# Nanobody variants against a plasmid stabilization system protein

The target is a plasmid stabilization system protein from Bacillota. Its site combines an N-terminal strand with a helical surface of hydrophobic and charged residues.

Target sequence: MYQVKPKNINRFKHDFERLEKREREKVWQALKTLTEIPVPPNAICLEKNYYRLKIDNIRILYQILDEKIILIGAIVKRNENTYKNWKKYFK

Starting nanobody (VHH): QVQLVESGGGLVQAGGSLRLSCAASGSIVRLLSMGWYRQAPGKQRELVAAILGGDLTIYGDFVKGRFTISRGNAKNTVYLQMNSLSVEDTAVYYCAAKSANSLFGPVDYWGQGTQVTVSS

A model of the two together, with the target as the first chain:
């Protein structure tokens, strides 16, 4: 199984805690699903090993590493331009 | 290599409060997360609360703001403040620790557990 961990724990805390309760529940379950299905049907490959997961208006930007590790780069809303420059979340 | 010792369990009336403590000893430099799980008779062990990395706190859905996890001044101690307790909170509470900041995955170290019993 894959380990799912934040790239930056403070950014993850900010991104996750600003979500509404129903959104946090959906995101949490989607992150748990990544441990077994690293590229689920609602994911889009952005570049080799980099993916964007769609949940309603939420986008989860993540990277898959060789040691069965998934790094969560950011959790953003659809209407935020921040996901257009997604590489910055993995530096 | 790591020992976790819980304290603070006991009997309390419904509506009451308890504070659980967990101290880690041994090779603790590699511990990156600590938390609490509980297990009622005939049920699976379930997450109550965890602190990952520095300050990310995670709570089980049943907590509903009643419990607060915190870290002591020493990095090897965590507390669980439990308020507004009800009979459904009766369980053995286990301290847990991991050497990774993974959101999911196995717990590396378990305490022996402390009984919390809530009477009506």
């Amino acid at each position: 199984m894959y380990q799912v961990k934040p790239k930056n724990i403070n950014r993850f805390k900010h991104d996750f805690e600003r979500l509404e309760k129903r959104e946090r529940e959906k995101v949490w379950q989607a992150l748990k699903t990544l441990t077994e299905i690293p590229v689920p049907p609602n994911a889009i490959c952005l570049e080799k090993n980099y993916y964007r997961l769609k949940i309603d208006n939420i986008r989860i930007l993540y990277q898959i590493l060789d040691e069965k590790i998934i790094l969560i780069g950011a959790i953003v809303k659809r209407n935020e331009n921040t996901y257009k420059n997604w590489k910055k979340y993995f530096k | 290599q790591v020992q976790l010792v819980e304290s603070g369990g006991g009997l309390v009336q419904a509506g009451g409060s308890l504070r659980l403590s967990c101290a880690a000893s041994g090779s603790i430099v590699r511990l990156l997360s600590m938390g609490w799980y509980r297990q009622a008779p005939g049920k699976q062990r379930e997450l109550v609360a965890a602190i990952l990395g520095g300050d990310l706190t995670i709570y089980g859905d049943f907590v509903k703001g009643r419990f607060t996890i915190s870290r002591g001044n020493a990095k090897n101690t965590v507390y669980l403040q439990m308020n507004s307790l009800s009979v459904e909170d009766t369980a053995v509470y286990y301290c847990a620790a991991k050497s990774a900041n993974s959101l999911f995955g196995p717990v590396d170290y378990w305490g022996q557990g402390t009984q919390v019993t809530v009477s009506s």

Numbering runs sequentially along each chain, without an antibody scheme. The target's strand contributes Gln3 to Pro6, and its helices contribute residues between Ile9 and Thr35. All structures are computed, and each binding change reflects a model's assessment of the interface rather than a measurement. Each step makes one mutation in the parent sequence, the best design so far, and only improvements are carried forward.

## CDR3 and the target's strand

Step 1 makes p.Asn101Phe in CDR3, where asparagine grazes target Lys5, Pro6 and Ile9. The variant is predicted to be affinity-lowering. It has no reliable pose, so contacts cannot explain the decline.

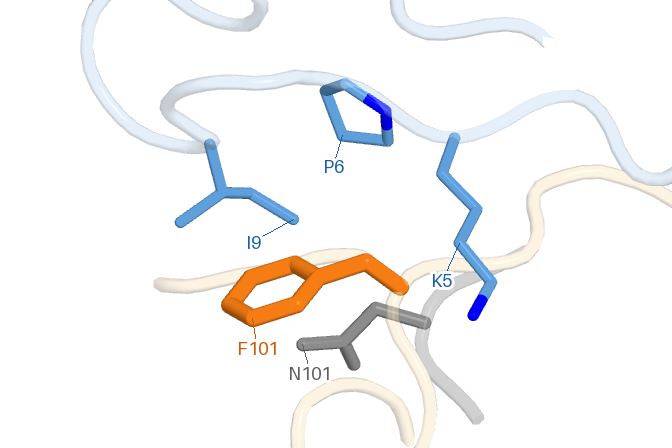
The p.Asn101Phe site, with the old side chain gray, the new one orange, and target Lys5, Pro6 and Ile9 blue. Here and below, any dashes link polar atoms that lie close in one sampled model; the text counts only contacts that most of the models share.

Step 2, p.Phe104Ser, replaces a CDR3 ring lying against target Val4, Trp28, Leu31, Lys32 and Thr35. For this mutation, modelled binding gets far worse. The binder cannot be placed with confidence, plausibly because a small, polar serine cannot cover this largely nonpolar patch.

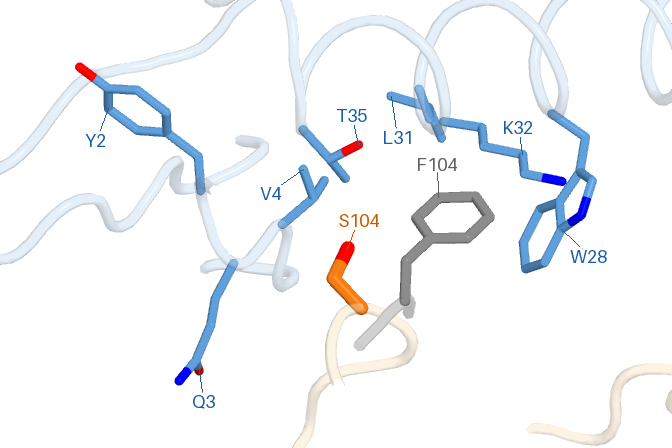
Variant p.Phe104Ser laid onto the earlier pose, with target residues including Val4, Trp28, Leu31, Lys32 and Thr35.

## CDR2 and CDR3 on the helical surface

Step 3 introduces p.Gly53Leu in CDR2, where glycine only brushes target Ile9. Predicted binding comes out far stronger than for the parent sequence, and the mutation is kept. Leu53 meets target Phe12, Lys13 and Phe16, probably burying more hydrophobic surface. The pose also shifts: the backbones of binder Val29 and Gly54 gain hydrogen bonds to target Lys13 and Arg24, respectively. Binder Leu56 reaches Arg24 too, while binder Ile58 leaves target Trp28.

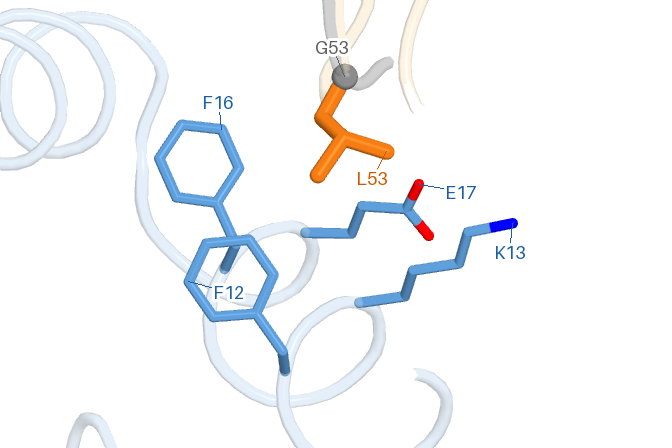
Mutation p.Gly53Leu with target Phe12, Lys13, Phe16 and Glu17, the old binder laid onto the new pose.

Step 4, p.Phe104Tyr, adds a hydroxyl to the ring between target Val4 and the Trp28 helix. On this prediction, binding would be far weaker. No dependable pose emerges; the patch may lack room or a polar partner for the hydroxyl.

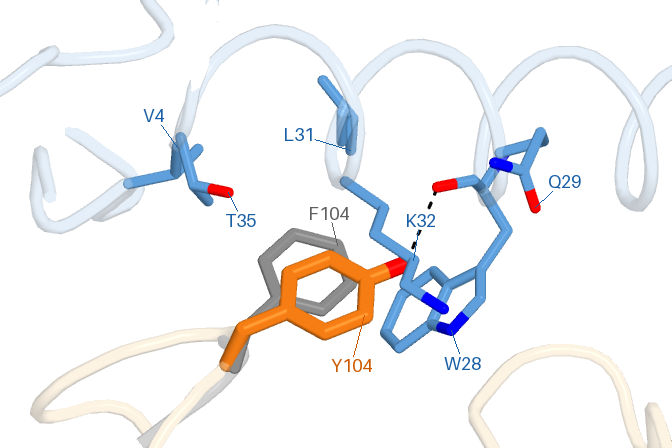
Mutation p.Phe104Tyr with target Val4, Trp28, Gln29, Leu31, Lys32 and Thr35.

Step 5 applies p.Ile58Arg to a CDR2 residue now without steady target contact. The mutation improves predicted affinity and joins the parent sequence. Arg58 forms a salt bridge with target Glu25, the likely source of the gain.

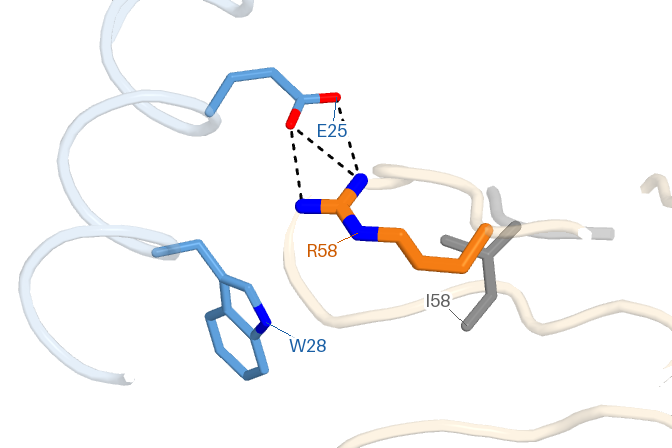
Mutation p.Ile58Arg with target Glu25 and Trp28.

## CDR3 across strand and helices

Step 6, p.Ser102Phe, enlarges a CDR3 residue resting on target Gln3. The variant is classed as affinity-preserving in the model and is not retained. Phe102 adds target Lys5, but binder Leu32 loses target Ile9, and the two changes may cancel.

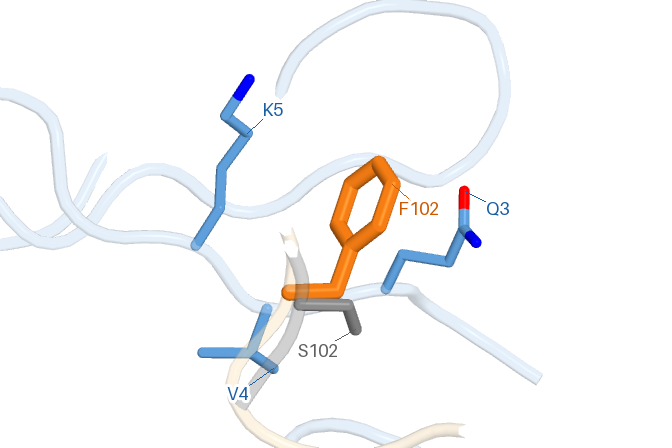
Mutation p.Ser102Phe with target Gln3, Val4 and Lys5.

Step 7 makes p.Ala100Val in CDR3, where alanine contacts target Ile9. Here, computed binding gets worse. Valine still reaches only Ile9, so its branch near the backbone may crowd the loop without engaging another residue.

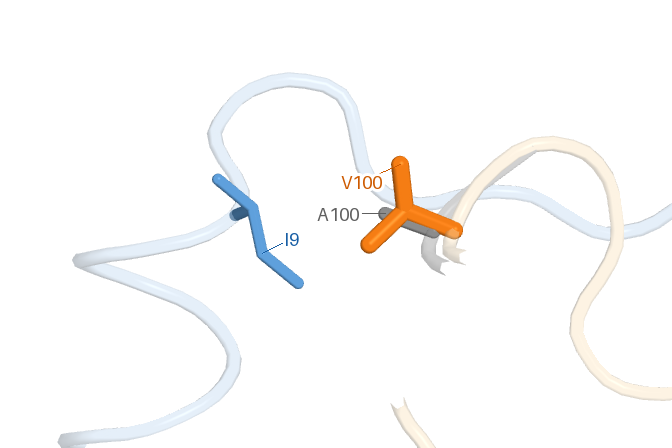
Mutation p.Ala100Val beside target Ile9.

Step 8, p.Phe104Glu, replaces the ring spanning target Val4 and the Trp28 helix with an acidic side chain. Modelled binding comes out far weaker than for the parent sequence. Glu104 keeps only target Lys32 and Thr35, while binder Leu103 trades target Pro6 for Leu31. A carboxylate is costly to bury and probably suits this hydrophobic patch poorly.

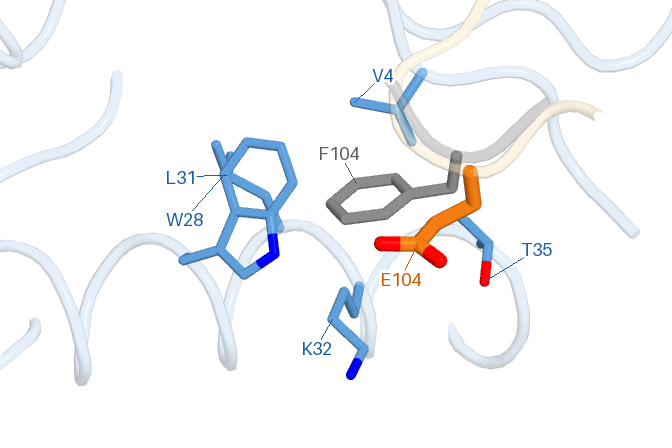
Mutation p.Phe104Glu with target Val4, Trp28, Leu31, Lys32 and Thr35.

## The target's charged residues and Trp28

Step 9 introduces p.Gly54Asp in CDR2, where the glycine backbone hydrogen-bonds to target Arg24. On this prediction, the mutation would weaken binding. Asp54 sits near target Glu17, and binder Leu53 exchanges target Lys13 for Trp28. Repulsion between the acids and loss of the hydrogen bond may outweigh a new salt bridge from binder Asp55 to target Arg24.

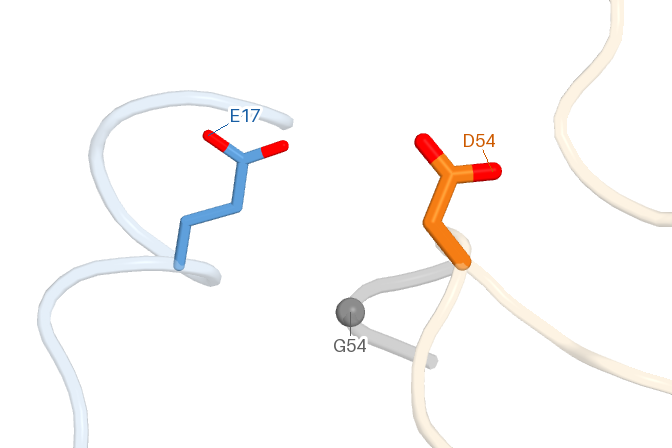
Mutation p.Gly54Asp with target Glu17, the old binder laid onto the new pose.

Step 10, p.Phe104Leu, puts an aliphatic side chain where the ring touches target Val4 and the Trp28 helix. Expected affinity is severely compromised. Leu104 keeps the helical contacts but misses Val4, and binder Ser102 loses target Gln3. Hydrophobicity alone appears insufficient without reach to the strand.

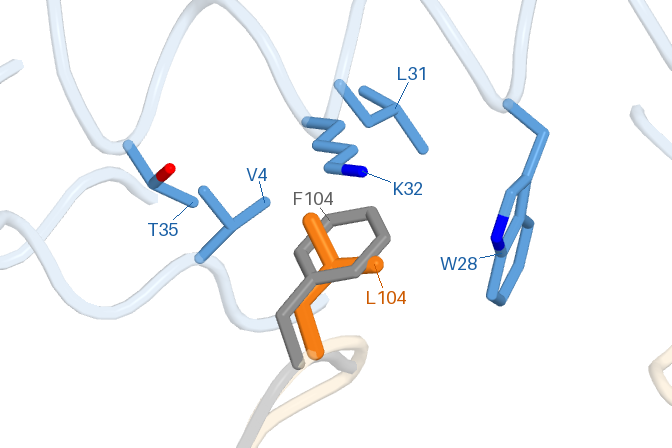
Mutation p.Phe104Leu with target Val4, Trp28, Leu31, Lys32 and Thr35.

Step 11, p.Arg58Lys, exchanges the salt-bridge partner of target Glu25 for another base. The model marks this variant as affinity-lowering. Lys58 makes no stable target contact, suggesting that the bridge depends on arginine's reach or guanidinium geometry.

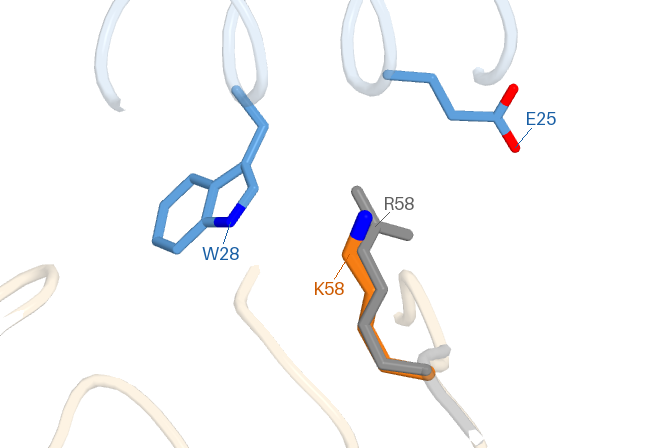
Mutation p.Arg58Lys with target Glu25 and Trp28.

Step 12, p.Phe104Met, substitutes a flexible chain for the ring against target Val4 and the Trp28 helix. In this case, predicted binding gets far worse. Like leucine, methionine holds the helix and loses Val4, again suggesting that the ring's span matters.

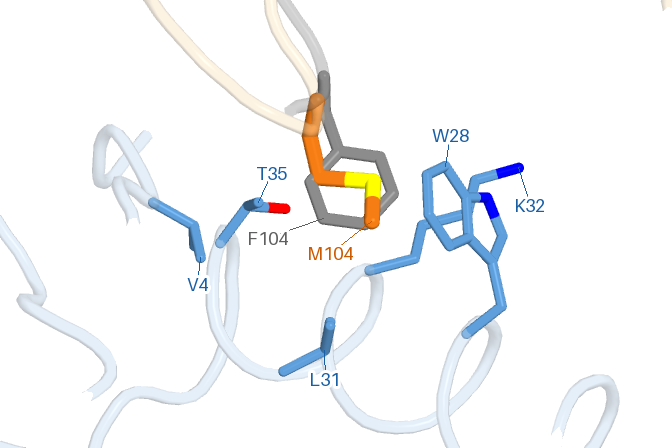
Mutation p.Phe104Met with target Val4, Trp28, Leu31, Lys32 and Thr35.

Step 13 makes p.Arg58His at the residue paired with target Glu25. Computed binding comes out weaker than for the parent sequence. His58 merely skims target Trp28, on which binder Leu103 gains a contact. Shorter and mostly uncharged, histidine probably cannot sustain the salt bridge.

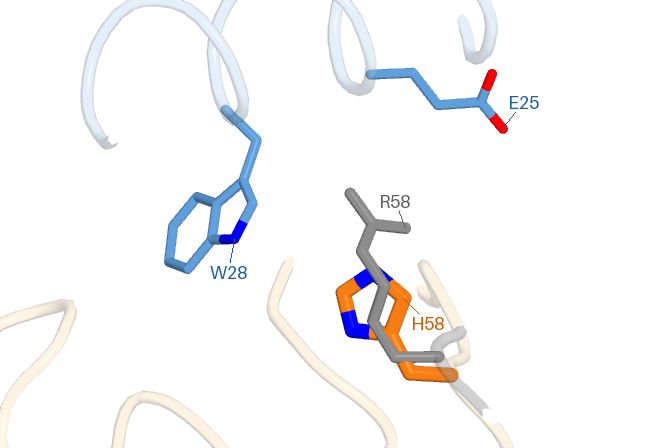
Mutation p.Arg58His with target Glu25 and Trp28.

Step 14, p.Leu52Trp, enlarges a CDR2 side chain lying on target Trp28. By this prediction, binding would be weaker. Trp52 touches the same residue, so the contacts leave the decline unexplained.

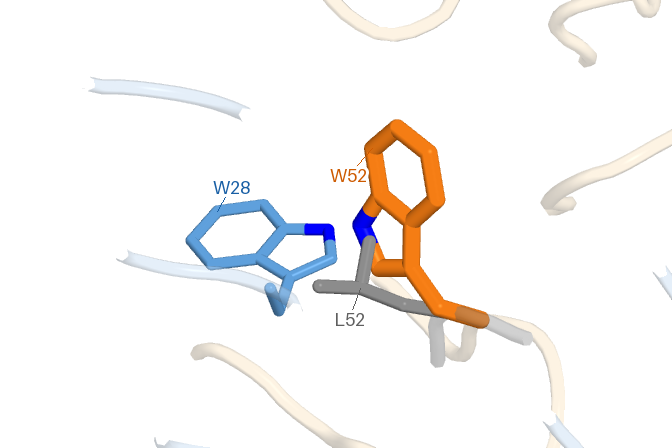
Mutation p.Leu52Trp beside target Trp28.

## The helix bearing target Ile9

Step 15, p.Ala100Leu, lengthens the CDR3 side chain contacting target Ile9. The mutation improves modelled affinity and is carried forward. Leu100 reaches target Phe12 and Lys13 as well as Ile9, and binder Leu32 moves from target Ile9 to Trp28. Leucine branches farther from the backbone than valine, which probably lets it cover more of the helix.

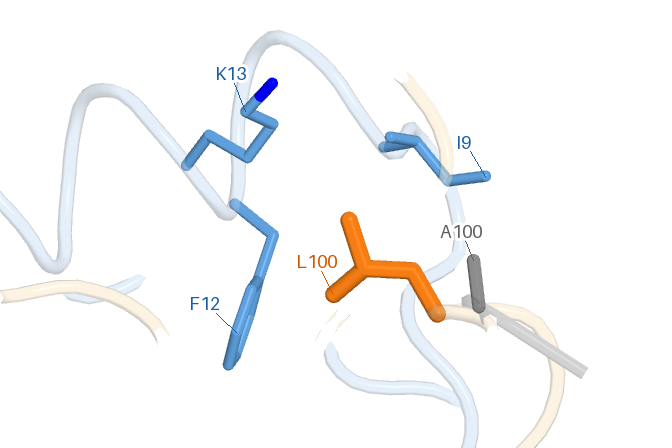
Mutation p.Ala100Leu with target Ile9, Phe12 and Lys13.

Step 16, p.Leu100Met, replaces that leucine against target Ile9, Phe12 and Lys13. The variant is predicted to be affinity-preserving, and leucine stays. Met100 retains Ile9 and Phe12, suggesting that the Lys13 contact is dispensable at this position.

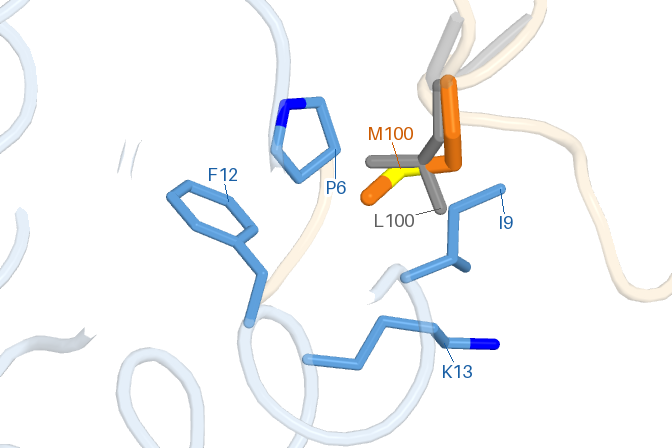
Mutation p.Leu100Met with target Pro6, Ile9, Phe12 and Lys13.

## The surface from target Lys21 to Thr35

Step 17 makes p.Asp55Glu in CDR2, where aspartate has marginal contact with target Lys21. Expected binding stays about where it was, and aspartate is retained. Glu55 is equally peripheral, which likely explains why the added length matters little.

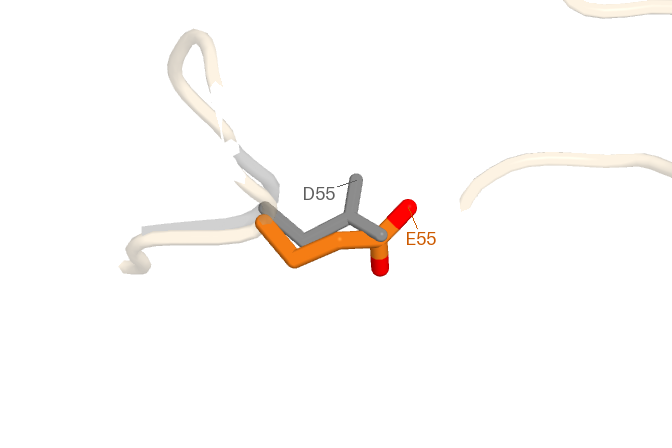
Mutation p.Asp55Glu, with no target residue close enough to be drawn.

Step 18, p.Phe104Val, places a short, branched side chain where the ring contacts target Val4, Trp28, Leu31, Lys32 and Thr35. Predicted binding comes out far weaker than for the parent sequence. Val104 misses Val4 and Trp28, and binder Leu56 also loses Trp28. Valine seems too small to fill the patch.

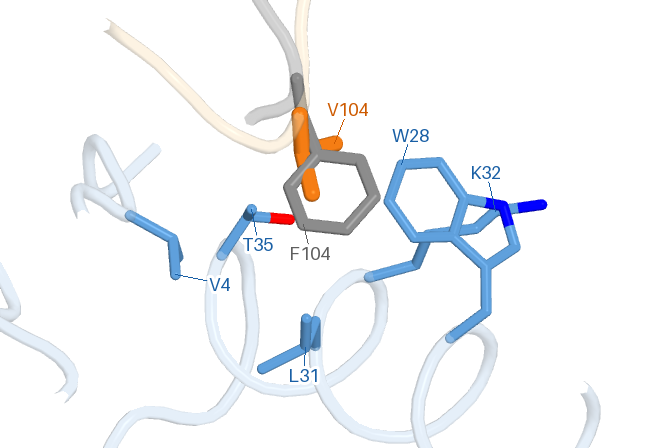
Mutation p.Phe104Val with target Val4, Trp28, Leu31, Lys32 and Thr35.

## The complete interface

The best design is p.Gly53Leu + p.Ile58Arg + p.Ala100Leu. Its interface is modelled with confidence, and its predicted binding is far stronger than that of the starting nanobody.

Final sequence: QVQLVESGGGLVQAGGSLRLSCAASGSIVRLLSMGWYRQAPGKQRELVAAILLGDLTRYGDFVKGRFTISRGNAKNTVYLQMNSLSVEDTAVYYCAAKSLNSLFGPVDYWGQGTQVTVSS

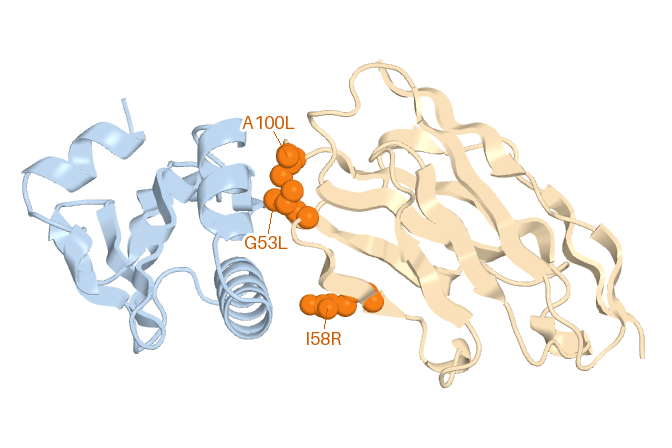
The final complex, with the target pale blue, the binder pale orange and the side chains that differ from the start as orange spheres.

The predictions favor a binder that covers both strand and helices with hydrophobic side chains. In CDR3, Phe104 spans target Val4 and the Trp28 helix, while Leu103 forms a backbone hydrogen bond with target Val4 and lies against Pro6, Phe12 and Trp28. Binder position 100 suits leucine or methionine, both long enough to reach target Phe12.

In CDR2, the predictions favor Leu53 against target Phe12 and Phe16, with binder Leu52 and Leu56 on target Trp28. Polar contacts complete the interface: binder Arg58 pairs with target Glu25, and the backbones of binder Val29 and Gly54 bond to target Lys13 and Arg24.

The main change to avoid is replacing binder Phe104, where every substitution tried, even tyrosine, sharply lowers predicted binding. The predictions also disfavor lysine or histidine at binder position 58, aspartate at 54 near target Glu17, tryptophan at 52, valine at 100 and phenylalanine at 101.